Scientist: The target is Cupin 2 conserved barrel domain-containing protein, from Actinomycetes.

Target sequence: MSADERSNRMSFFTSAGAPTLDEDGMMSPPRIDREVYTNLDISPIADGQHVTVPFKGEGPNGFSLVHSWFGAGFRLPRHSHSADCLYYVLSGEIIMGSRTLGRGDGFFVAADAPYTYTAGPDGAEVLEFRTSTSFDMNVRDQTAERWKPIVDAALANRESWAAARAAR

Starting binder: MKKKNYLTFAELQKLYRLVEKNPDPDSIDHKEFGLDKSDIEKIVEKAKKIENSDELQELMIFIKELAKKK

Computed backbone of the complex, before any changes:
């Protein structure tokens, strides 16, 4: 590493200063089919997550850190991203099929590999590490039928999510 | 003039559903989304031409970029 490449050898961030992922903009809008939008209101899912970008390095291959909170029972659609991601569970649990990952556990997912998970009964907080500052979200579930359980979970958890957001 | 220069995922979905339900720019409160009236007119016009998922994705990116420039 040259001296010029090391000019930002240390930098600091705080949770209070972190923009949301929507505000930061490093992820493209989720690719969701017209059929889903036309036949189902997916807006309730927004209340079950709070996603911030505490750190984003310089350039397209810079290191980035996402902190995600998910409310109890939050279900992601099956999807992929255009960058590799390393997940680390800070609190609660994430459920991936028969696997339950708790504090200190995690997983790696390669670019373009589809995955999903559900937050456990107490919700979850995760960190997401990438060496990318720009990526997509390519949703693989593209029917209202496949999205309906995701929205149903959101509606079922509305009160617990509101209480959890107020406590934060 | 509103200083917010992005839409949340929820706002983006809401805007698209409003445009899809009634493609009339005057039916949409542009200030709710941090956009001006001419932005809404462009969005409605572009939405009328959507035939597939790629074009819908292009519209979503277009809306994001319009908001970013405010």
């Amino acid at each position: 590493m040259s001296a010029d490449e090391r000019s930002n050898r240390m930098s600091f961030f705080t949770s209070a200063g972190a923009p949301t992922l929507d505000e930061d903009g490093m992820m493209s809008p989720p690719r969701i089919d017209r059929e889903v939008y036309t036949n189902l209101d997916i807006s309730p899912i927004a209340d079950g997550q709070h996603v911030t970008v505490p750190f984003k390095g310089e350039g397209p291959n810079g290191f980035s850190l996402v902190h995600s909170w998910f409310g109890a029972g939050f279900r992601l659609p099956r999807h992929s991203h255009s960058a590799d991601c390393l997940y680390y569970v800070l609190s609660g649990e994430i459920i991936m099929g028969s696997r339950t990952l708790g504090r200190g556990d995690g997983f790696f997912v390669a670019a373009d590999a589809p995955y999903t998970y559900t937050a456990g009964p107490d919700g979850a907080e995760v960190l997401e590490f990438r060496t990318s500052t720009s990526f997509d979200m390519n949703v693989r579930d593209q029917t209202a039928e496949r999205w309906k359980p995701i929205v149903d979970a959101a509606l079922a958890n509305r009160e617990s999510w509101a209480a959890a957001r107020a406590a934060r | 003039m509103k200083k917010k220069n992005y839409l949340t995922f929820a706002e983006l979905q809401k805007l698209y559903r409003l445009v899809e339900k009634n493609p009339d720019p005057d039916s949409i409160d542009h200030k709710e989304f941090g956009l001006d009236k001419s932005d809404i007119e462009k969005i409605v016009e572009k939405a009328k031409k959507i035939e597939n998922s790629d074009e819908l994705q292009e519209l979503m990116i277009f809306i994001k970029e319009l908001a970013k420039k405010k």

Everything said here about structures and binding is computed, not measured.

The first candidate changes the binder's L to F at position 7 and E to N at position 20. What happens?

Colleague: Binder L7 grazes target D22, while binder E20 forms a salt bridge with target R34 and a hydrogen bond with T38. Predicted binding is greatly reduced. The new F7 still grazes D22, but N20 only brushes T38. Losing the charge pair is the likelier cause, though neither mutation is isolated.

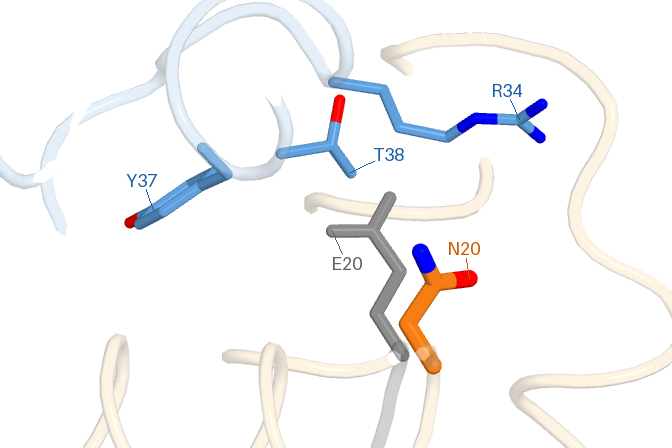
E to N at position 20, with the old side chain gray, the new one orange, and target R34, Y37 and T38 blue. In every panel, a dashed line is a polar contact in that particular model; some don't hold up in repeat predictions, and the text doesn't count them.

Scientist: What about T to R at position 8 and Y to I at position 16?

Colleague: Binder T8 hardly reaches target D22; binder Y16 hydrogen-bonds to target R34 and rests against Y37. The pair is predicted to be very damaging. No reliable binding arrangement emerges, so contacts cannot explain why.

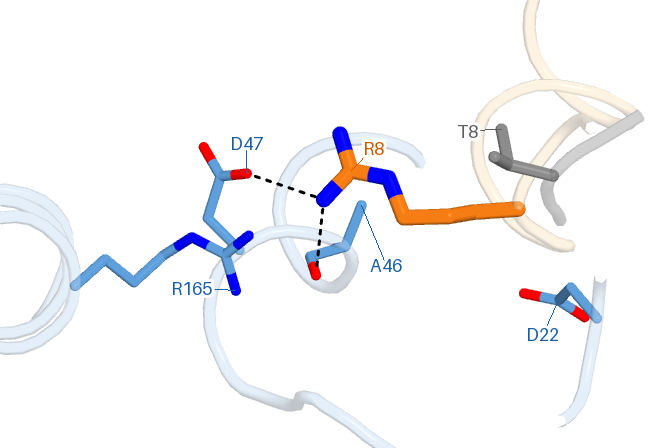
T to R at position 8, with target D22, A46, D47 and R165.

Scientist: And Y to F at position 16, V to I at 19, L to Y at 56 and Q to H at 57?

Colleague: Binder Y16 and L56 both meet target R34 and Y37, binder Q57 contacts target P29 and R31, and binder V19 has no steady partner. Predicted affinity is far lower. The binder cannot be placed confidently, leaving the cause open.

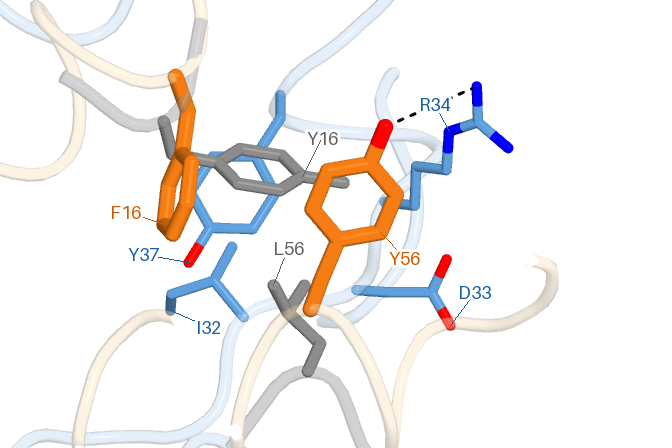
Y to F at position 16 and L to Y at 56, with target D33, R34 and Y37.

Scientist: Take F to L at position 9, Y to L at 16, D to E at 54 and K to L at 64.

Colleague: Binder F9 lies against target P30, I32, I42 and I45. Binder Y16, D54 and K64 make polar bonds to target R34, R31 and the G25 and M27 backbone, respectively. The modelled interaction gets much weaker. Those bonds disappear, and binder L9 loses I45 and a backbone hydrogen bond to target D22. The remaining packing probably cannot compensate.

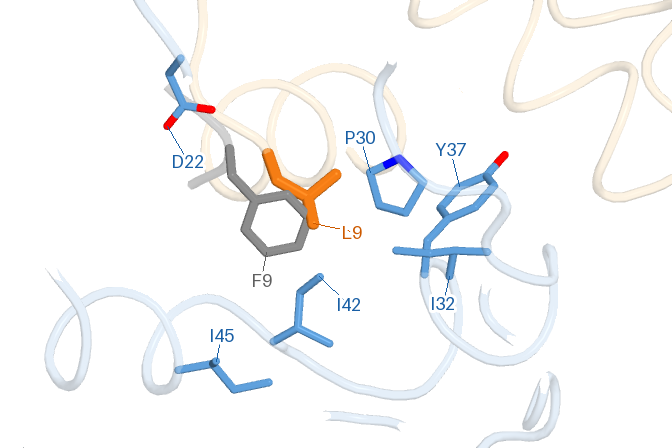
F to L at position 9, with target P30, I32, I42 and I45.

Scientist: How about F to N at position 9 and Q to R at 13?

Colleague: Binder F9 occupies that hydrophobic patch, and binder Q13 touches target Y37, I42 and S43. Predicted binding is sharply reduced. The new contacts are uncertain, but polar or charged replacements plausibly suit this greasy surface poorly.

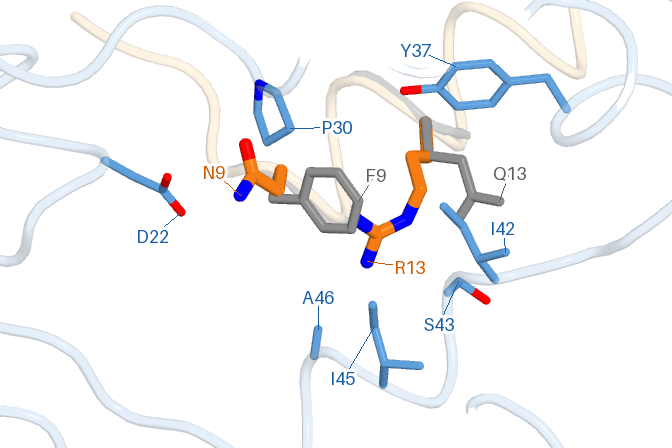
F to N at position 9 and Q to R at 13, overlaid on the earlier pose, with target P30, Y37 and I42.

Scientist: What follows from N to D at position 52, S to A at 53, Q to R at 57 and M to F at 60?

Colleague: Binder N52 has no steady contact. Binder S53 hydrogen-bonds to target D33, binder Q57 to the target's P29 backbone, and binder M60 touches target P29 and Y37. Predicted binding is improved, and all four mutations enter the baseline. Binder A53 sits against target R31, I32 and D33, binder R57 against R31, and binder F60 against P29 and Y37. Aromatic rings suit proline and tyrosine, so better packing may outweigh the lost hydrogen bonds, but no single mutation earns the credit.

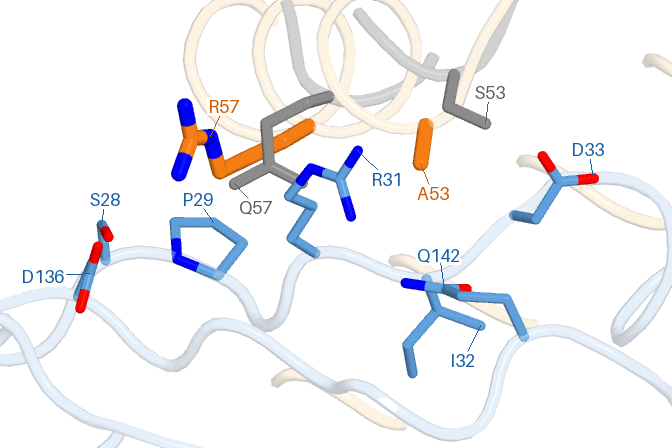
Q to R at position 57 and S to A at 53, with target P29, R31, I32 and D33.

Scientist: Now L to F at position 12, Y to F at 16, R to S at 17 and F to Y at 60?

Colleague: Binder L12 skims target P29, and binder Y16 and F60 touch target Y37. Binder R17 hydrogen-bonds to the target backbone at Y37 and L40 and lies against D41. Predicted affinity is much lower. No dependable placement results; serine may be too short for arginine's bonds.

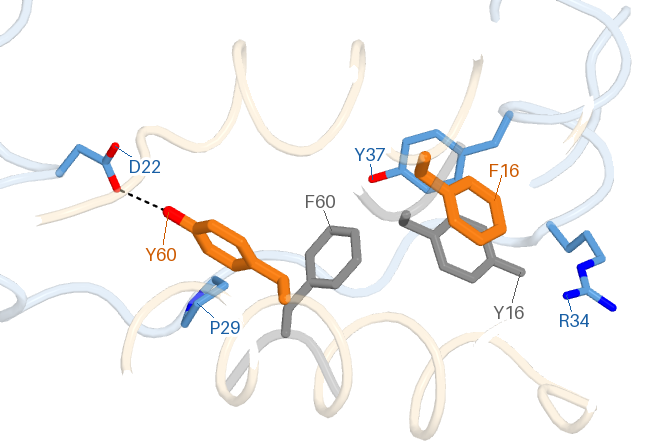
F to Y at position 60 and Y to F at 16, with target P29, R34 and Y37.

Scientist: Consider Y to K at position 6, F to D at 9, Y to W at 16 and R to H at 17.

Colleague: Binder Y6 touches target D22 and E23, binder F9 touches target P30 and I32, and the other two engage target Y37. This is predicted to be severely damaging. The geometry is unresolved, though burying aspartate among hydrophobic residues could be costly.

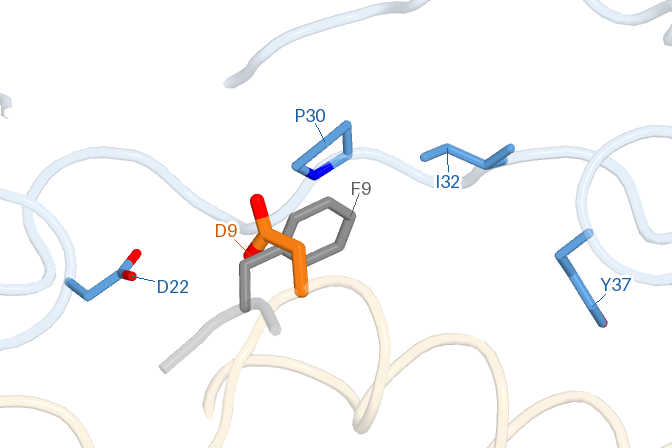
F to D at position 9, with target D22, P30, I32 and Y37.

Scientist: And R to H at position 17 with L to Y at 56?

Colleague: Binder R17 holds the target backbone, and binder L56 nestles against target R34 and Y37. The modelled interaction gets far weaker. With no trustworthy arrangement, crowding by the larger tyrosine is only a guess.

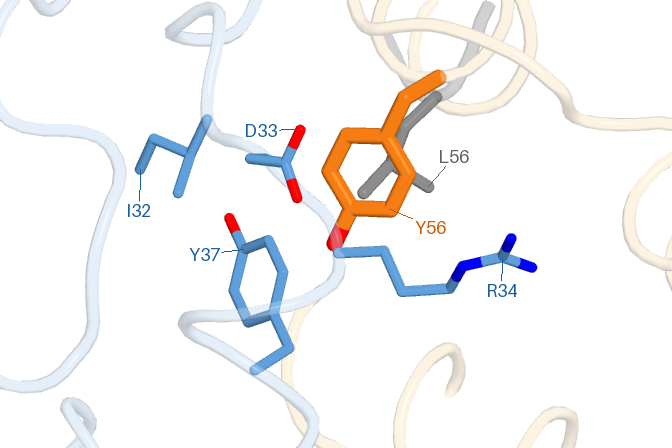
L to Y at position 56, overlaid on the earlier pose, with target D33, R34 and Y37.

Scientist: What if R to H at position 17 accompanies E to L at 20?

Colleague: Alongside binder R17's backbone bonds, binder E20 hydrogen-bonds to target T38. Predicted binding is greatly reduced. The new H17 keeps the backbone bonds, but L20 trades its hydrogen bond for packing against target R34 and Y37. Losing polar complementarity may be the cost.

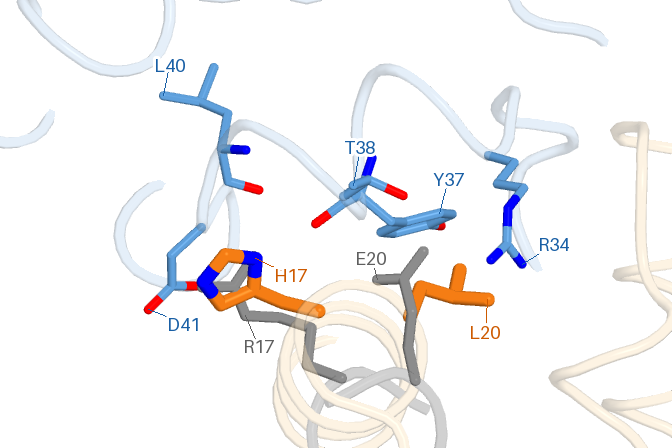
R to H at position 17 and E to L at 20, with target R34, Y37, T38 and L40.

Scientist: How do Y to F at position 16, E to D at 20, I to A at 50 and K to Q at 64 fare?

Colleague: The old residues touch target Y37, T38, R34 and P29, respectively. They are predicted to be tolerated as a set of mutations, with binding about unchanged, and the baseline stays. Binder F16 keeps Y37, binder D20 bonds to R34 and T38, and binder Q64 loses steady contact. Binder A50 retains the bond to R34, presumably because it comes from the backbone.

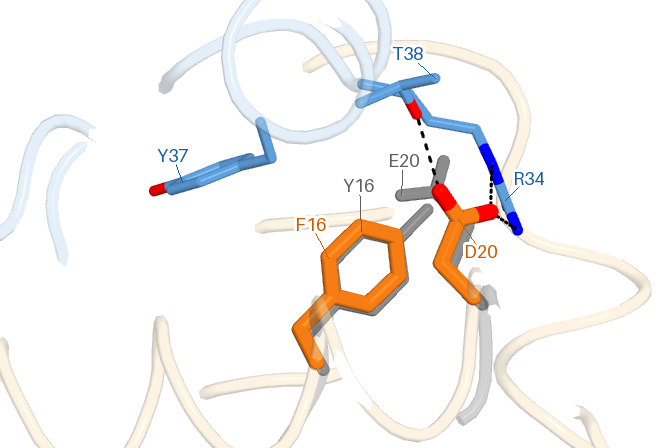
E to D at position 20 and Y to F at 16, with target R34, Y37 and T38.

Scientist: Then K to R at position 14 and R to H at 17?

Colleague: Binder K14 has no regular partner; binder R17 meets target Y37, L40 and D41. Predicted affinity is far lower. Yet binder R14 gains a salt bridge to D41, and H17 preserves the backbone bonds. Contacts with target D33 and P29 slip elsewhere, which hardly explains so large a drop. Mostly neutral histidine may suit acidic D41 less than arginine does.

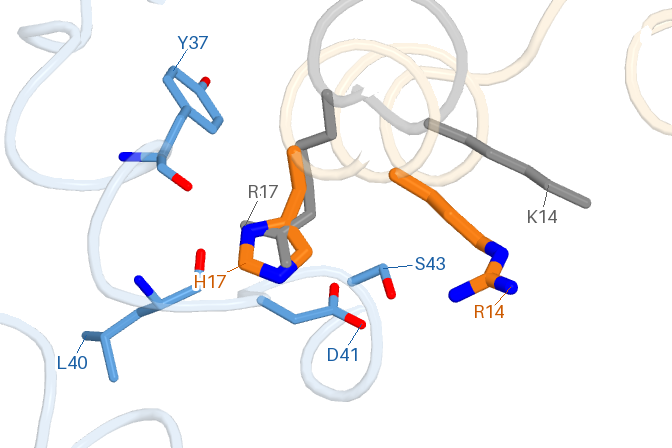
R to H at position 17 and K to R at 14, with target Y37, L40 and D41.

Scientist: What of Y to F at position 6, Q to L at 13, R to V at 17 and K to L at 64?

Colleague: In order, the originals touch the target's D22 and E23, its Y37 and I42, its backbone, and its P29. The set is predicted to be highly damaging. Placement is uncertain, but valine's side chain cannot donate hydrogen bonds, which may contribute.

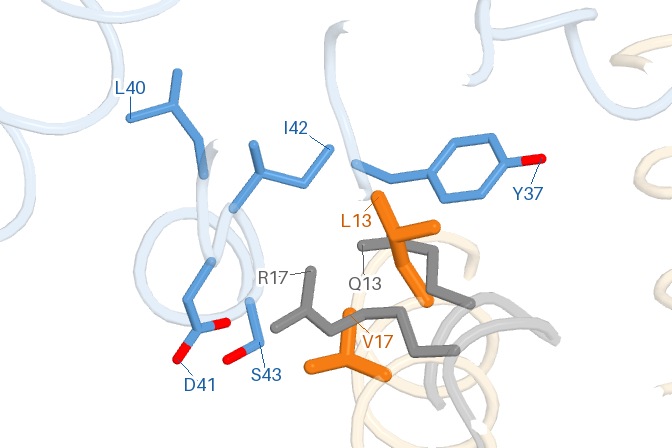
Q to L at position 13 and R to V at 17, with target Y37, L40, D41 and I42.

Scientist: Suppose R to K at position 17, E to D at 20, A to L at 53 and D to G at 54.

Colleague: The first two bond to the target's backbone and T38. Binder A53 touches target R31 through D33, and binder D54 salt-bridges to R31. The modelled interaction gets much weaker. No clear complex emerges; glycine removes a charge and might loosen the helix.

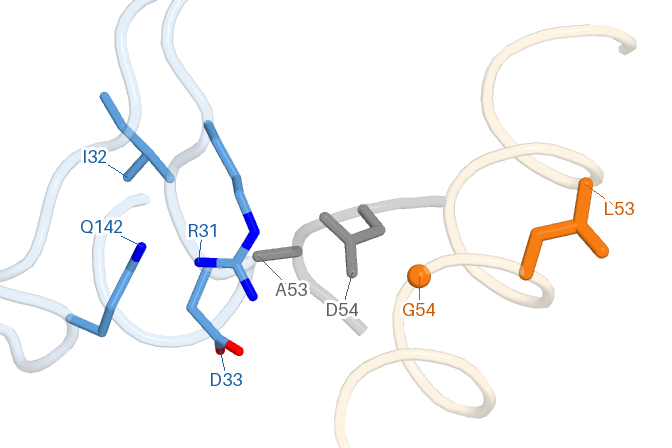
A to L at position 53 and D to G at 54, overlaid on the earlier pose, with target R31, I32 and D33.

Scientist: And T to I at position 8 with R to Q at 57?

Colleague: Binder T8 leans on target D22, and binder R57 on target R31. Predicted binding is steeply reduced. There are no reliable contacts to explain this, and the starting binder accommodates glutamine at 57.

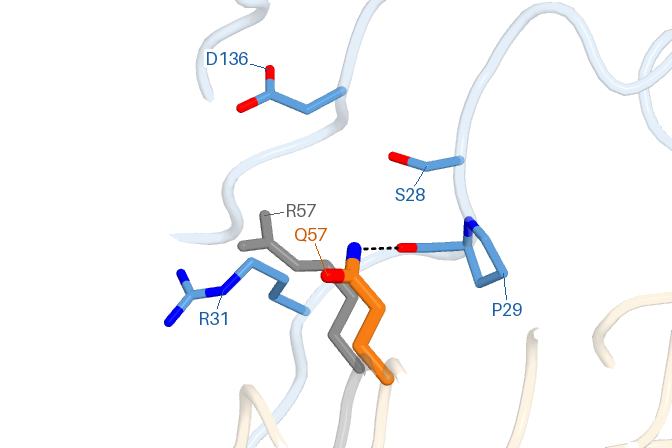
R to Q at position 57, with target S28, P29, R31 and D136.

Scientist: What about F to M at position 9, D to A at 54, L to Y at 56 and K to Q at 64?

Colleague: These positions touch target P30 and I32, R31, R34 and Y37, and P29, respectively. Predicted affinity is much lower. The binder finds no convincing placement. Alanine cannot keep the salt bridge to R31, one of several possible causes.

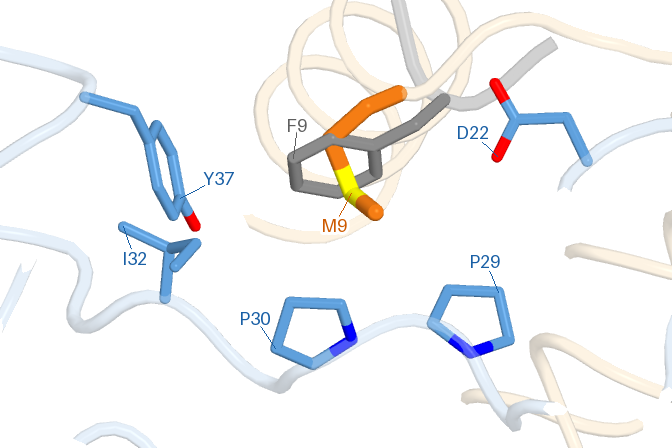
F to M at position 9, with target P30, I32 and Y37.

Scientist: How about Q to V at position 13 and I to L at 61?

Colleague: Binder Q13 touches target Y37 and I42, and binder I61 touches target P29. The pair is predicted to be advantageous and joins the baseline. Both retain those partners, and binder V13 adds target S43. Binder F9 exchanges target I32 for Y37 and I42, while binder T8 leaves target D22. Compact valine may fit this hydrophobic patch better, though either mutation could be responsible.

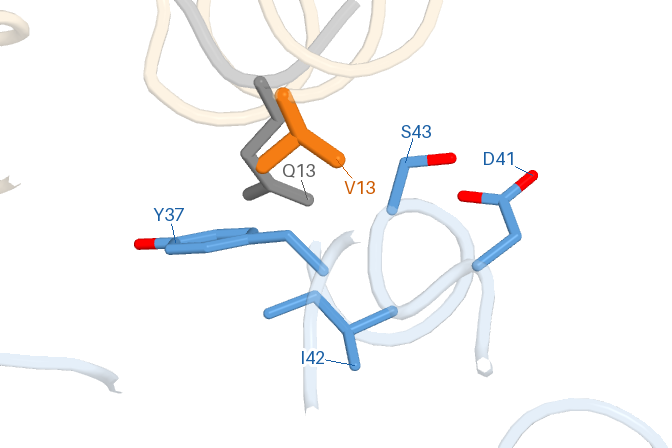
Q to V at position 13, with target Y37, I42 and S43.

Scientist: Which design is best overall?

Colleague: That one, carrying binder V13, D52, A53, R57, F60 and L61. Its interface is confidently modelled, and its predicted binding is greatly improved over the start.

Final sequence: MKKKNYLTFAELVKLYRLVEKNPDPDSIDHKEFGLDKSDIEKIVEKAKKIEDADELRELFLFIKELAKKK

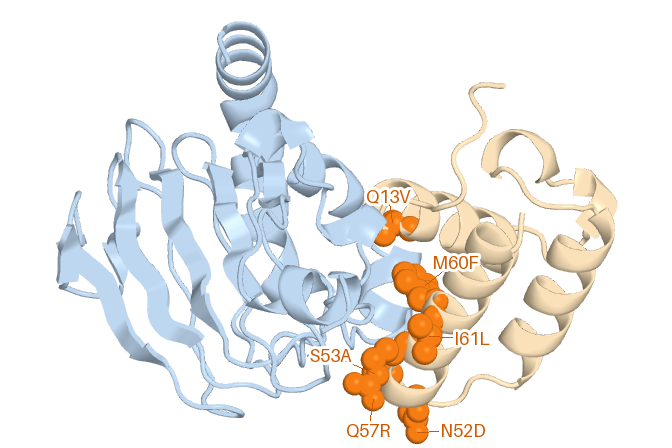
The final complex, with the target pale blue, the binder pale orange and the mutated side chains as orange spheres.

Scientist: What does this target want from a binder?

Colleague: The predictions favor surrounding target Y37 with binder aromatics at 9, 16 and 60, valine at 13 and leucine at 56. Along target P29 to R31, they favor small A53, acidic D54, long R57 and aliphatic L61 on the binder. They also favor arginine at 17 for the target backbone and an acid at 20 for target R34 and T38.

Mutations always come in groups, so individual preferences are inferences. Still, the predictions favor avoiding a neutral residue at 20, tyrosine at 56, and replacement of binder F9, R17 or D54.